Q: The target is a bacterial sulfurtransferase of the TusA family: MDETPKQLDCRGMRCPRPIIELAKAARKEAPGTVLEVLADDLAFESDVQAWCETTRATLLELKPLDGGGWRARIRLAG

The starting design is a 69-residue minibinder: SKAIKRALKREYFEMVKEFIKEMIPILDDYEKNDDSEEGEKLAVKRIMKLFAKYRERKPEAYEVVMNDQ

A model of the two together, with the target as the first chain:
Amino acid sequence: MDETPKQLDCRGMRCPRPIIELAKAARKEAPGTVLEVLADDLAFESDVQAWCETTRATLLELKPLDGGGWRARIRLAG
Amino acid sequence: SKAIKRALKREYFEMVKEFIKEMIPILDDYEKNDDSEEGEKLAVKRIMKLFAKYRERKPEAYEVVMNDQ
């Protein structure tokens, strides 16, 4: 059992690339896994919420980062 | 106006949900066919073209999200 979330660093990527990377990573993980995504694309705040709603994942955290961008913590659908 | 910006942001959100619904089967098809690294790049290329079509259909919605004050 993994005690730390798997981190995807998508900073520097432009929309829709962070959501593509999230989708790719999600396919490799068991239901209920928590992923942490870092992104600074201006659309990410909206895109990650759309991802969670569409896939029925739970958005556990969406916080701004110092210096710009966001940290999202997502529990994948089970 | 504020009402117009709010409507455009909602339109963008709905567009992205539709994009995600179409993107997922493209990734599924690649993985099921046991594709190589080159096949993954082709799948991503298809997804990028898909998003470009959505952006071109609703450019004001995209621009509001990218430029909102």

Where do they meet?

A: Mostly along the binder's first helix, with support from the other two. The target offers a hydrophobic patch around Pro16, Ile19, Ile20, Ala50 and Trp51, bordered by basic Lys24 and Arg27 and acidic Asp47 and Glu53. All structures and binding changes here are predictions, not measurements.

Q: What happens with the binder replacements Leu27 to Ile, Glu40 to Lys and Ile47 to Met?

A: Together they are predicted to be harmless, but bring no gain, so the starting design stays. Ile27 and Met47 keep their predecessors' contacts. Lys40 loses the salt bridge to target Lys24, suggesting that it is dispensable or offset by new packing from binder Phe19 and Val44.

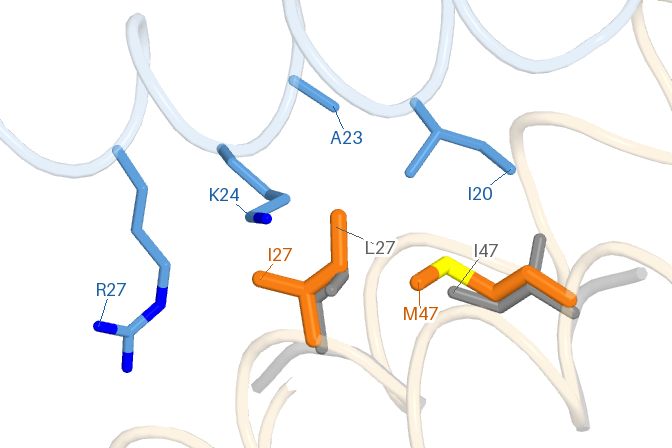
Leu27 to Ile and Ile47 to Met near target Ile20, Ala23, Lys24 and Arg27, with old side chains gray, new ones orange and target residues blue. Dashes in these pictures mark polar contacts in a single prediction; the text follows the consensus of the predictions, so the two can differ.

Q: What about Phe19 to Leu, Ile20 to Lys, Leu27 to Asn and Glu31 to Arg?

A: Computed binding goes down sharply, and the mutant cannot be placed reliably. Lys20 probably brings a charge against target Ile19 and Trp51, while Arg31 may repel target Arg27, the glutamate's former partner.

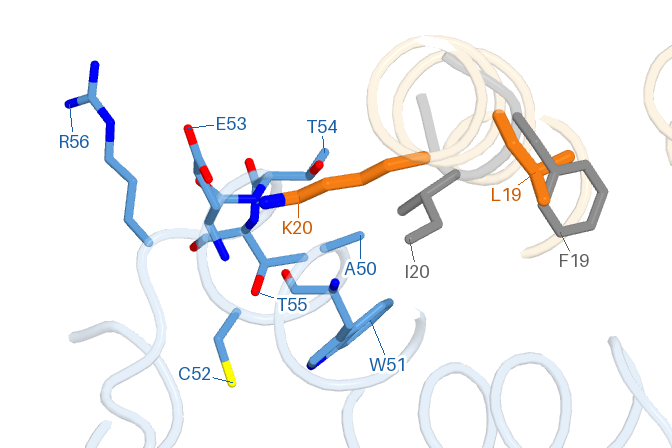
Ile20 to Lys and Phe19 to Leu, overlaid on the earlier pose, with target Ala50, Trp51 and Thr54.

Q: And Lys17 to Pro, Glu40 to Asn, Met48 to Leu and Phe51 to Glu?

A: This mutant is predicted to bind far worse, with no trustworthy arrangement. Proline cannot keep the salt bridge to target Glu53 and may distort the first helix. Glutamate also seems a poor substitute for the ring covering target Cys15 and Pro16.

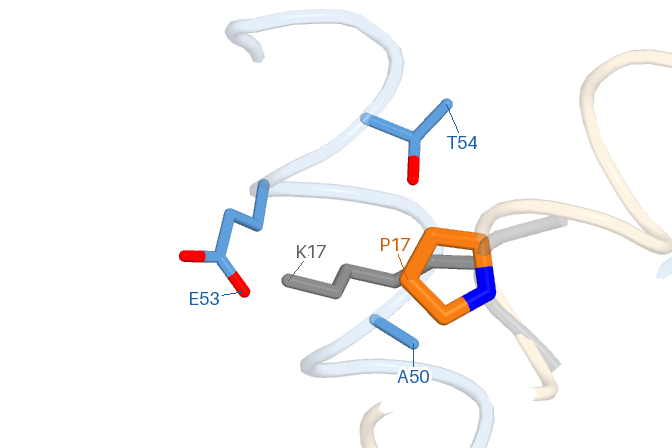
Lys17 to Pro beside target Ala50, Glu53 and Thr54.

Q: How do Lys17 to Glu, Phe19 to His, Leu27 to Phe and Glu40 to Gln fare?

A: They are expected to reduce affinity greatly, and the docking becomes uncertain. Glu17 would face target Glu53, like charge against like, and histidine would offer target Pro16 a more polar partner. No single replacement can be blamed.

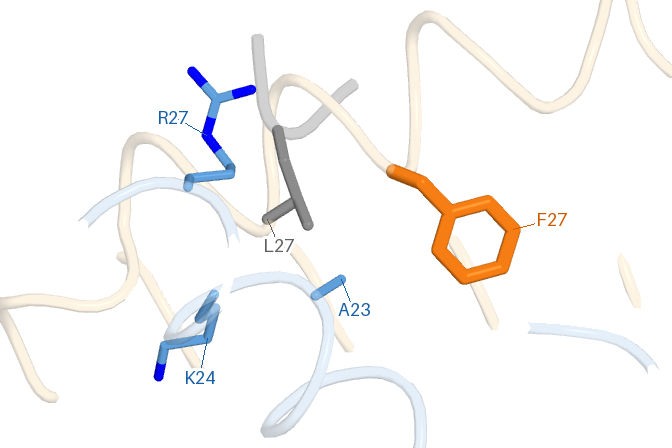
Leu27 to Phe, superimposed on the earlier pose, with target Ala23, Lys24 and Arg27.

Q: What of Phe13 to Leu, Met23 to Ile and Met66 to Gln?

A: The mutant underperforms in silico. Leu13 no longer reaches target Glu53, Ile23 loses the methionine's packing against target Ile20 and Trp51, and Gln66 only grazes target Leu42. Looser packing is the likely cost.

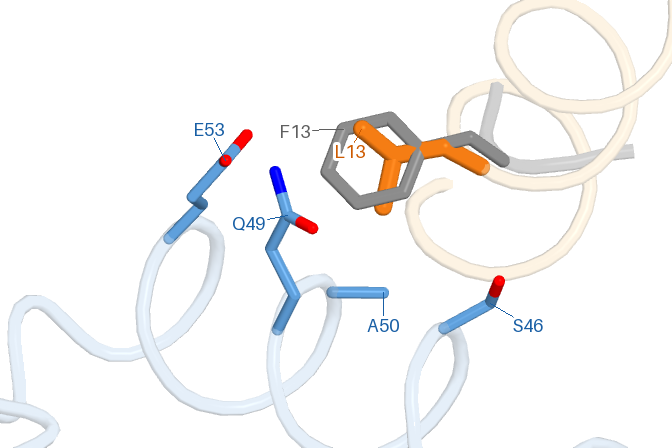
Phe13 to Leu near target Gln49, Ala50 and Glu53.

Q: And Met23 to Trp, Val44 to Trp and Met66 to Ile?

A: Computed binding goes down. Both tryptophans reach more of the target, and Ile66 still meets target Leu42. However, binder Val16 loses its packing with target Asp47, as does binder Glu40 with target Lys24, so the bulk may disturb the fit elsewhere.

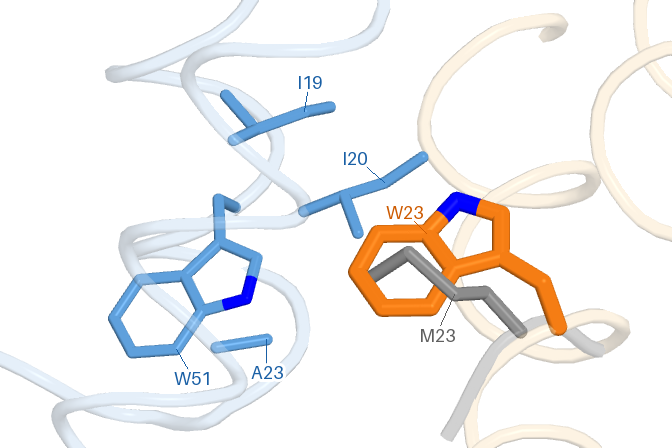
Met23 to Trp among target Ile19, Ile20, Ala23 and Trp51.

Q: What about Ile20 to Thr, Ile24 to Asn, Leu27 to Phe and Tyr30 to Ala?

A: This mutant outperforms the start in silico and becomes the best design so far, carrying all four replacements forward. Thr20 still rests against target Trp51 and Thr54, though no longer Ile19 or Ala50. Asn24 trades packing against target Trp51 for a hydrogen bond to target Arg27. Phe27 keeps the leucine's partners, and position 30 has no lasting contact before or after. Polar side chains may suit the patch's rim, but the credit cannot be divided.

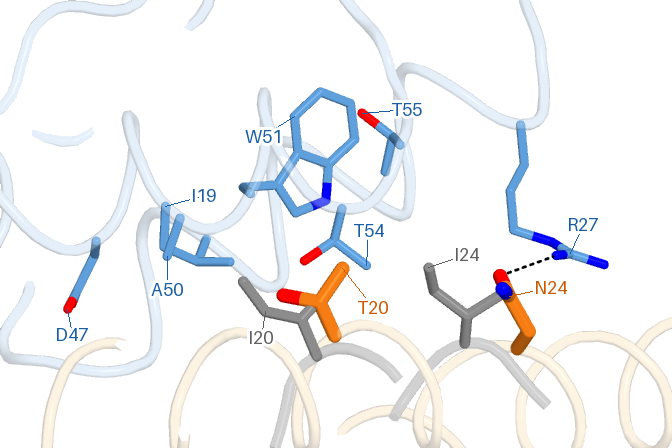
Ile20 to Thr and Ile24 to Asn with target Arg27, Trp51 and Thr54.

Q: From there, what do Lys17 to Tyr, Phe19 to Ile, Lys21 to Thr and Met23 to Phe do?

A: They are predicted to be harmful. Tyr17 gives up the salt bridge to target Glu53, and Ile19 loses hold of target Pro16 and Ile20. A new hydrogen bond from binder Thr20 to target Thr54 apparently does not compensate.

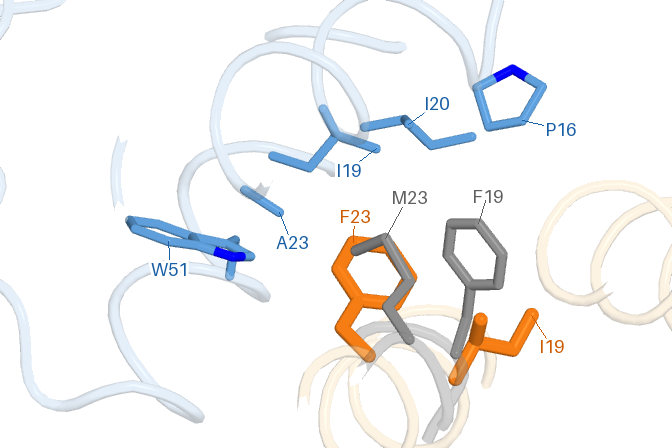
Met23 to Phe and Phe19 to Ile near target Pro16, Ile20 and Trp51.

Q: And Thr20 to Trp, Met23 to Tyr, Phe27 to Trp and Gln69 to Tyr?

A: Predicted binding falls steeply, and no dependable complex emerges. Larger rings on successive helical turns probably overcrowd the surface around target Ala23 and Trp51, where the previous side chains already fit.

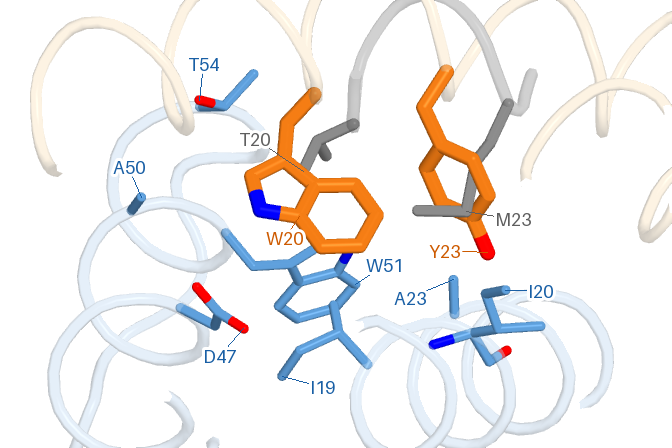
Thr20 to Trp and Met23 to Tyr with target Ile20, Ala23, Trp51 and Thr54.

Q: How about Phe27 to Ser, Glu31 to Gln, Glu40 to Lys and Met48 to Phe?

A: The mutant underperforms badly in silico, and its placement is unresolved. Serine would remove most of the packing against target Ala23, Lys24 and Arg27, and salt bridges to this basic edge would go too. Lys40 is tolerated in an earlier mutant, so it is unlikely to be the sole cause.

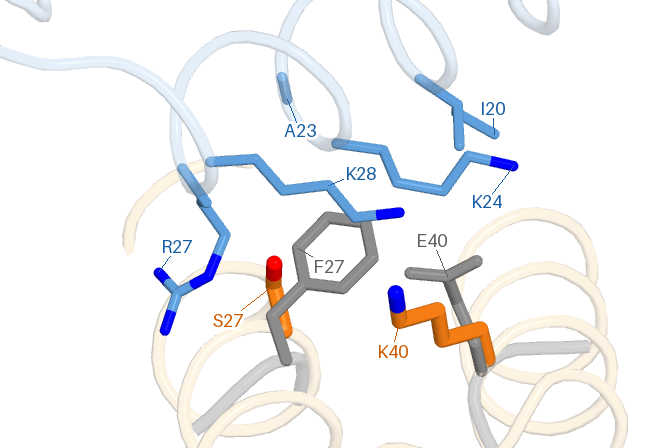
Phe27 to Ser and Glu40 to Lys, overlaid on the earlier pose, with target Lys24, Arg27 and Lys28.

Q: What comes of Tyr12 to Phe, Lys17 to Arg and Glu31 to Leu?

A: These are expected to reduce affinity. Arg17 preserves the salt bridge to target Glu53, which points suspicion at the others. Phe12 lacks the hydroxyl that hydrogen-bonds to target Asp47, and uncharged Leu31 merely brushes target Arg27 where glutamate forms a salt bridge.

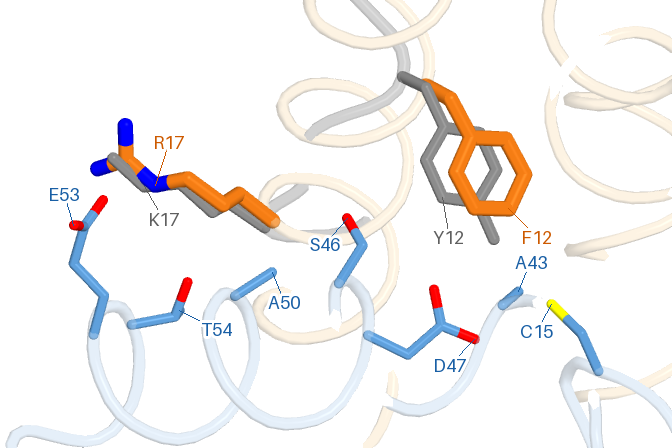
Lys17 to Arg and Tyr12 to Phe near target Ala43, Asp47 and Glu53.

Q: And Phe13 to Trp, Lys17 to Phe and Phe27 to Leu?

A: Computed binding goes down a long way. Trp13 loses target Gln49, while Phe17 gains a backbone hydrogen bond with target Thr54 but forfeits the salt bridge to target Glu53. Leu27 keeps the same partners. The lost charge pair may contribute, though the contacts do not fully explain so large a drop.

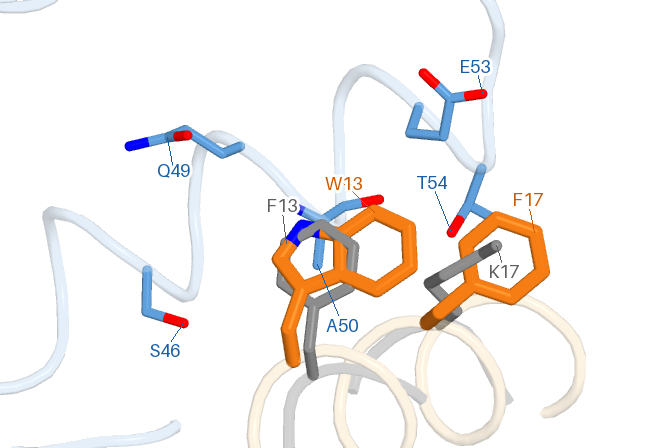
Phe13 to Trp and Lys17 to Phe beside target Gln49, Glu53 and Thr54.

Q: What about Lys17 to Glu, Lys21 to Glu, Asn24 to His and Phe27 to Arg?

A: The set is predicted to be very harmful, leaving no credible binding mode. Repulsion is a plausible reason, since Glu17 would sit by target Glu53 and the binder's new arginine by target Lys24 and Arg27.

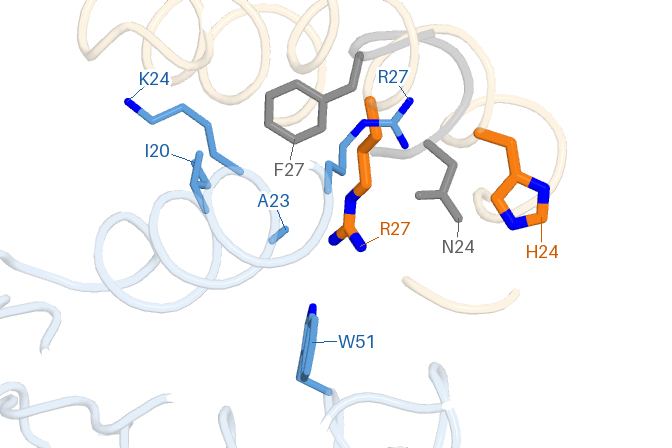
Phe27 to Arg and Asn24 to His, superimposed on the earlier pose, with target Lys24, Arg27 and Trp51.

Q: And Phe19 to Glu, Met23 to Asp and Asp28 to Leu?

A: Expected affinity is much lower, and the binder's position is uncertain. Burying carboxylates against target Pro16, Ile20 and Ala23 would probably strip them of water without supplying a countercharge. Leu28 also cannot keep the salt bridge to target Arg27.

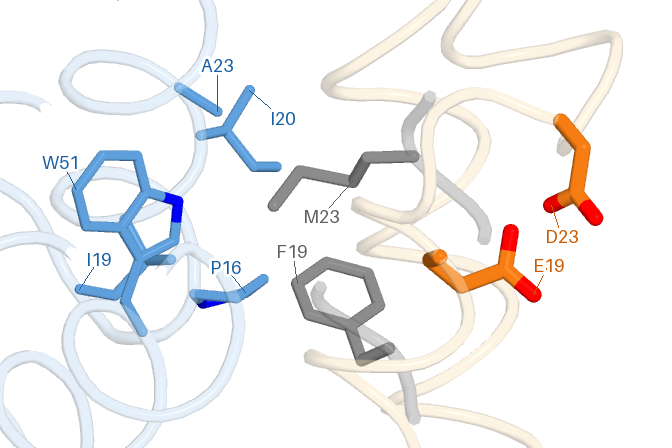
Met23 to Asp and Phe19 to Glu, overlaid on the earlier pose, with target Pro16, Ile20 and Ala23.

Q: How do Pro25 to Ala, Tyr54 to Leu and Asp68 to Gln fare?

A: They are expected to enhance affinity, and all three join the best design so far. Gln68 hydrogen-bonds to the backbone of target Leu42, whereas the shorter aspartate has no stable contact. Binder positions 25 and 54 have none before or after, though removing proline may steady the first helix. Any of these could contribute. The gain comes despite some losses, including binder Asn24's hydrogen bond to target Arg27 and binder Glu40's salt bridge to target Lys28.

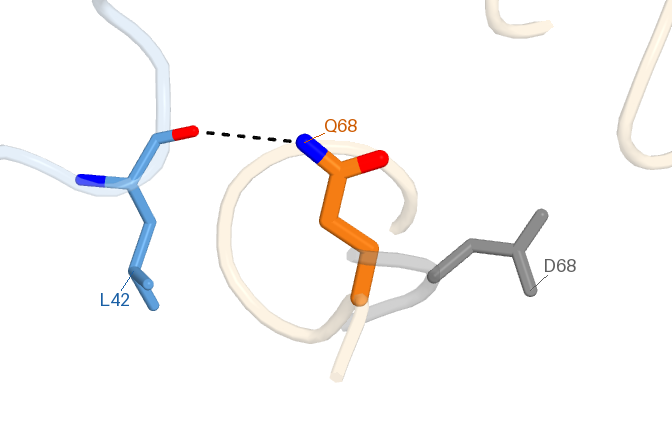
Asp68 to Gln beside target Leu42.

Q: On that design, what about Tyr12 to Arg, Lys21 to Gln, Asn24 to Leu and Met66 to His?

A: This mutant is predicted to bind worse. Arg12 forms a salt bridge with target Asp47 but lacks the tyrosine's packing against target Ala43 and Asp47. Contacts at the other replaced positions change little, hinting that charge cannot substitute for the ring.

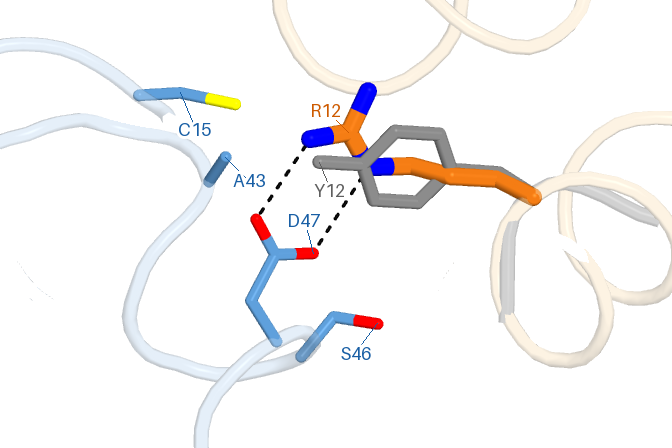
Tyr12 to Arg near target Ala43, Ser46 and Asp47.

Q: And Phe13 to Val, Lys17 to Leu, Met66 to Asn and Gln68 to Ile?

A: The combination underperforms by a wide margin in silico. Val13 scarcely reaches target Ala50, where phenylalanine spans target Gln49, Ala50 and Glu53. Leu17 keeps the packing but not the salt bridge, Asn66 stays peripheral, and Ile68 loses the hydrogen bond to target Leu42. The losses probably add up.

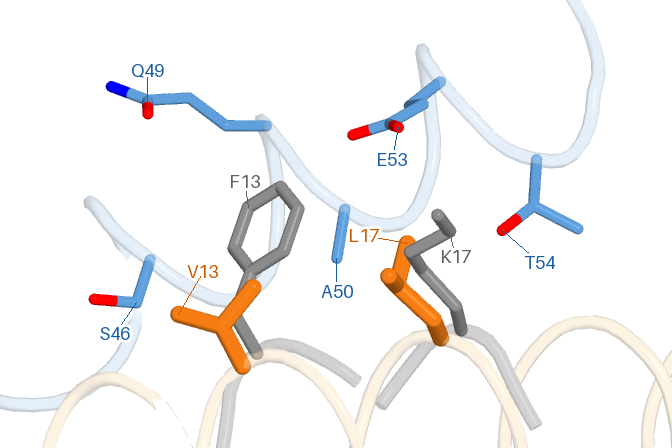
Lys17 to Leu and Phe13 to Val with target Gln49, Ala50 and Glu53.

Q: What happens with Tyr12 to Phe, Phe19 to Tyr, Asp28 to Gly and Gln68 to Arg?

A: Computed binding drops greatly, with no reliable structure to inspect. Phe12 cannot hydrogen-bond to target Asp47, and Gly28 cannot pair with target Arg27. Glycine may also loosen the helix, while Tyr19 would bring a hydroxyl to a hydrophobic surface.

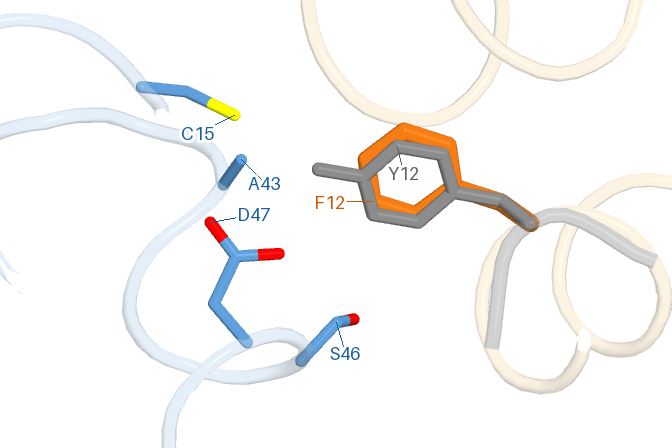
Tyr12 to Phe near target Cys15, Ala43 and Asp47.

Q: Which design is best overall?

A: The one combining Ile20 to Thr, Ile24 to Asn, Pro25 to Ala, Leu27 to Phe, Tyr30 to Ala, Tyr54 to Leu and Asp68 to Gln. It is predicted to bind far better than the start, with a confidently modelled interface.

Its sequence is: SKAIKRALKREYFEMVKEFTKEMNAIFDDAEKNDDSEEGEKLAVKRIMKLFAKLRERKPEAYEVVMNQQ

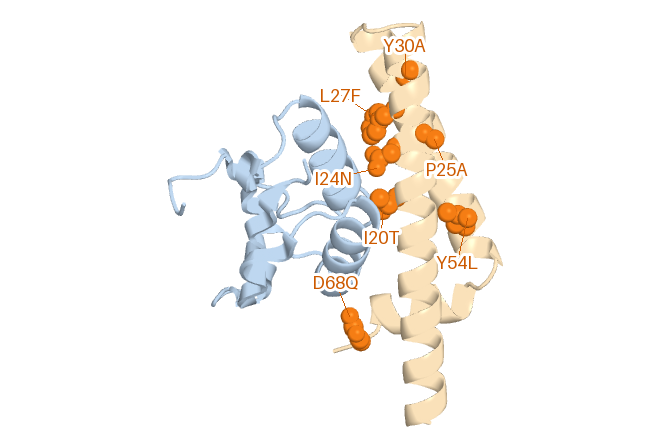
The whole final complex, with the target pale blue, the binder pale orange and side chains that differ from the start as orange spheres.

Q: What does this target want from a binder?

A: The predictions favor a hydrophobic center with matching charges at its edges, though replacements come in groups, so individual preferences are inferred. Binder Phe19, Met23, Ile47, Met48 and Phe51 cover the area around target Pro16 and Ile20, and compact Thr20 fits against target Trp51 and Thr54.

At the acidic edge, they favor binder Tyr12's ring and hydroxyl at target Asp47, phenylalanine at 13, and a positive charge at 17 for target Glu53. At the basic edge, they favor a hydrophobic side chain at 27, with binder Asp28 and Glu31 pairing with target Arg27. Binder Gln68 adds a hydrogen bond to the target's backbone.

They disfavor charges on the hydrophobic patch, like charges facing either edge, smaller side chains at 13 and 19, bulky rings at 20 and 23, and probably helix-breaking residues in the first helix.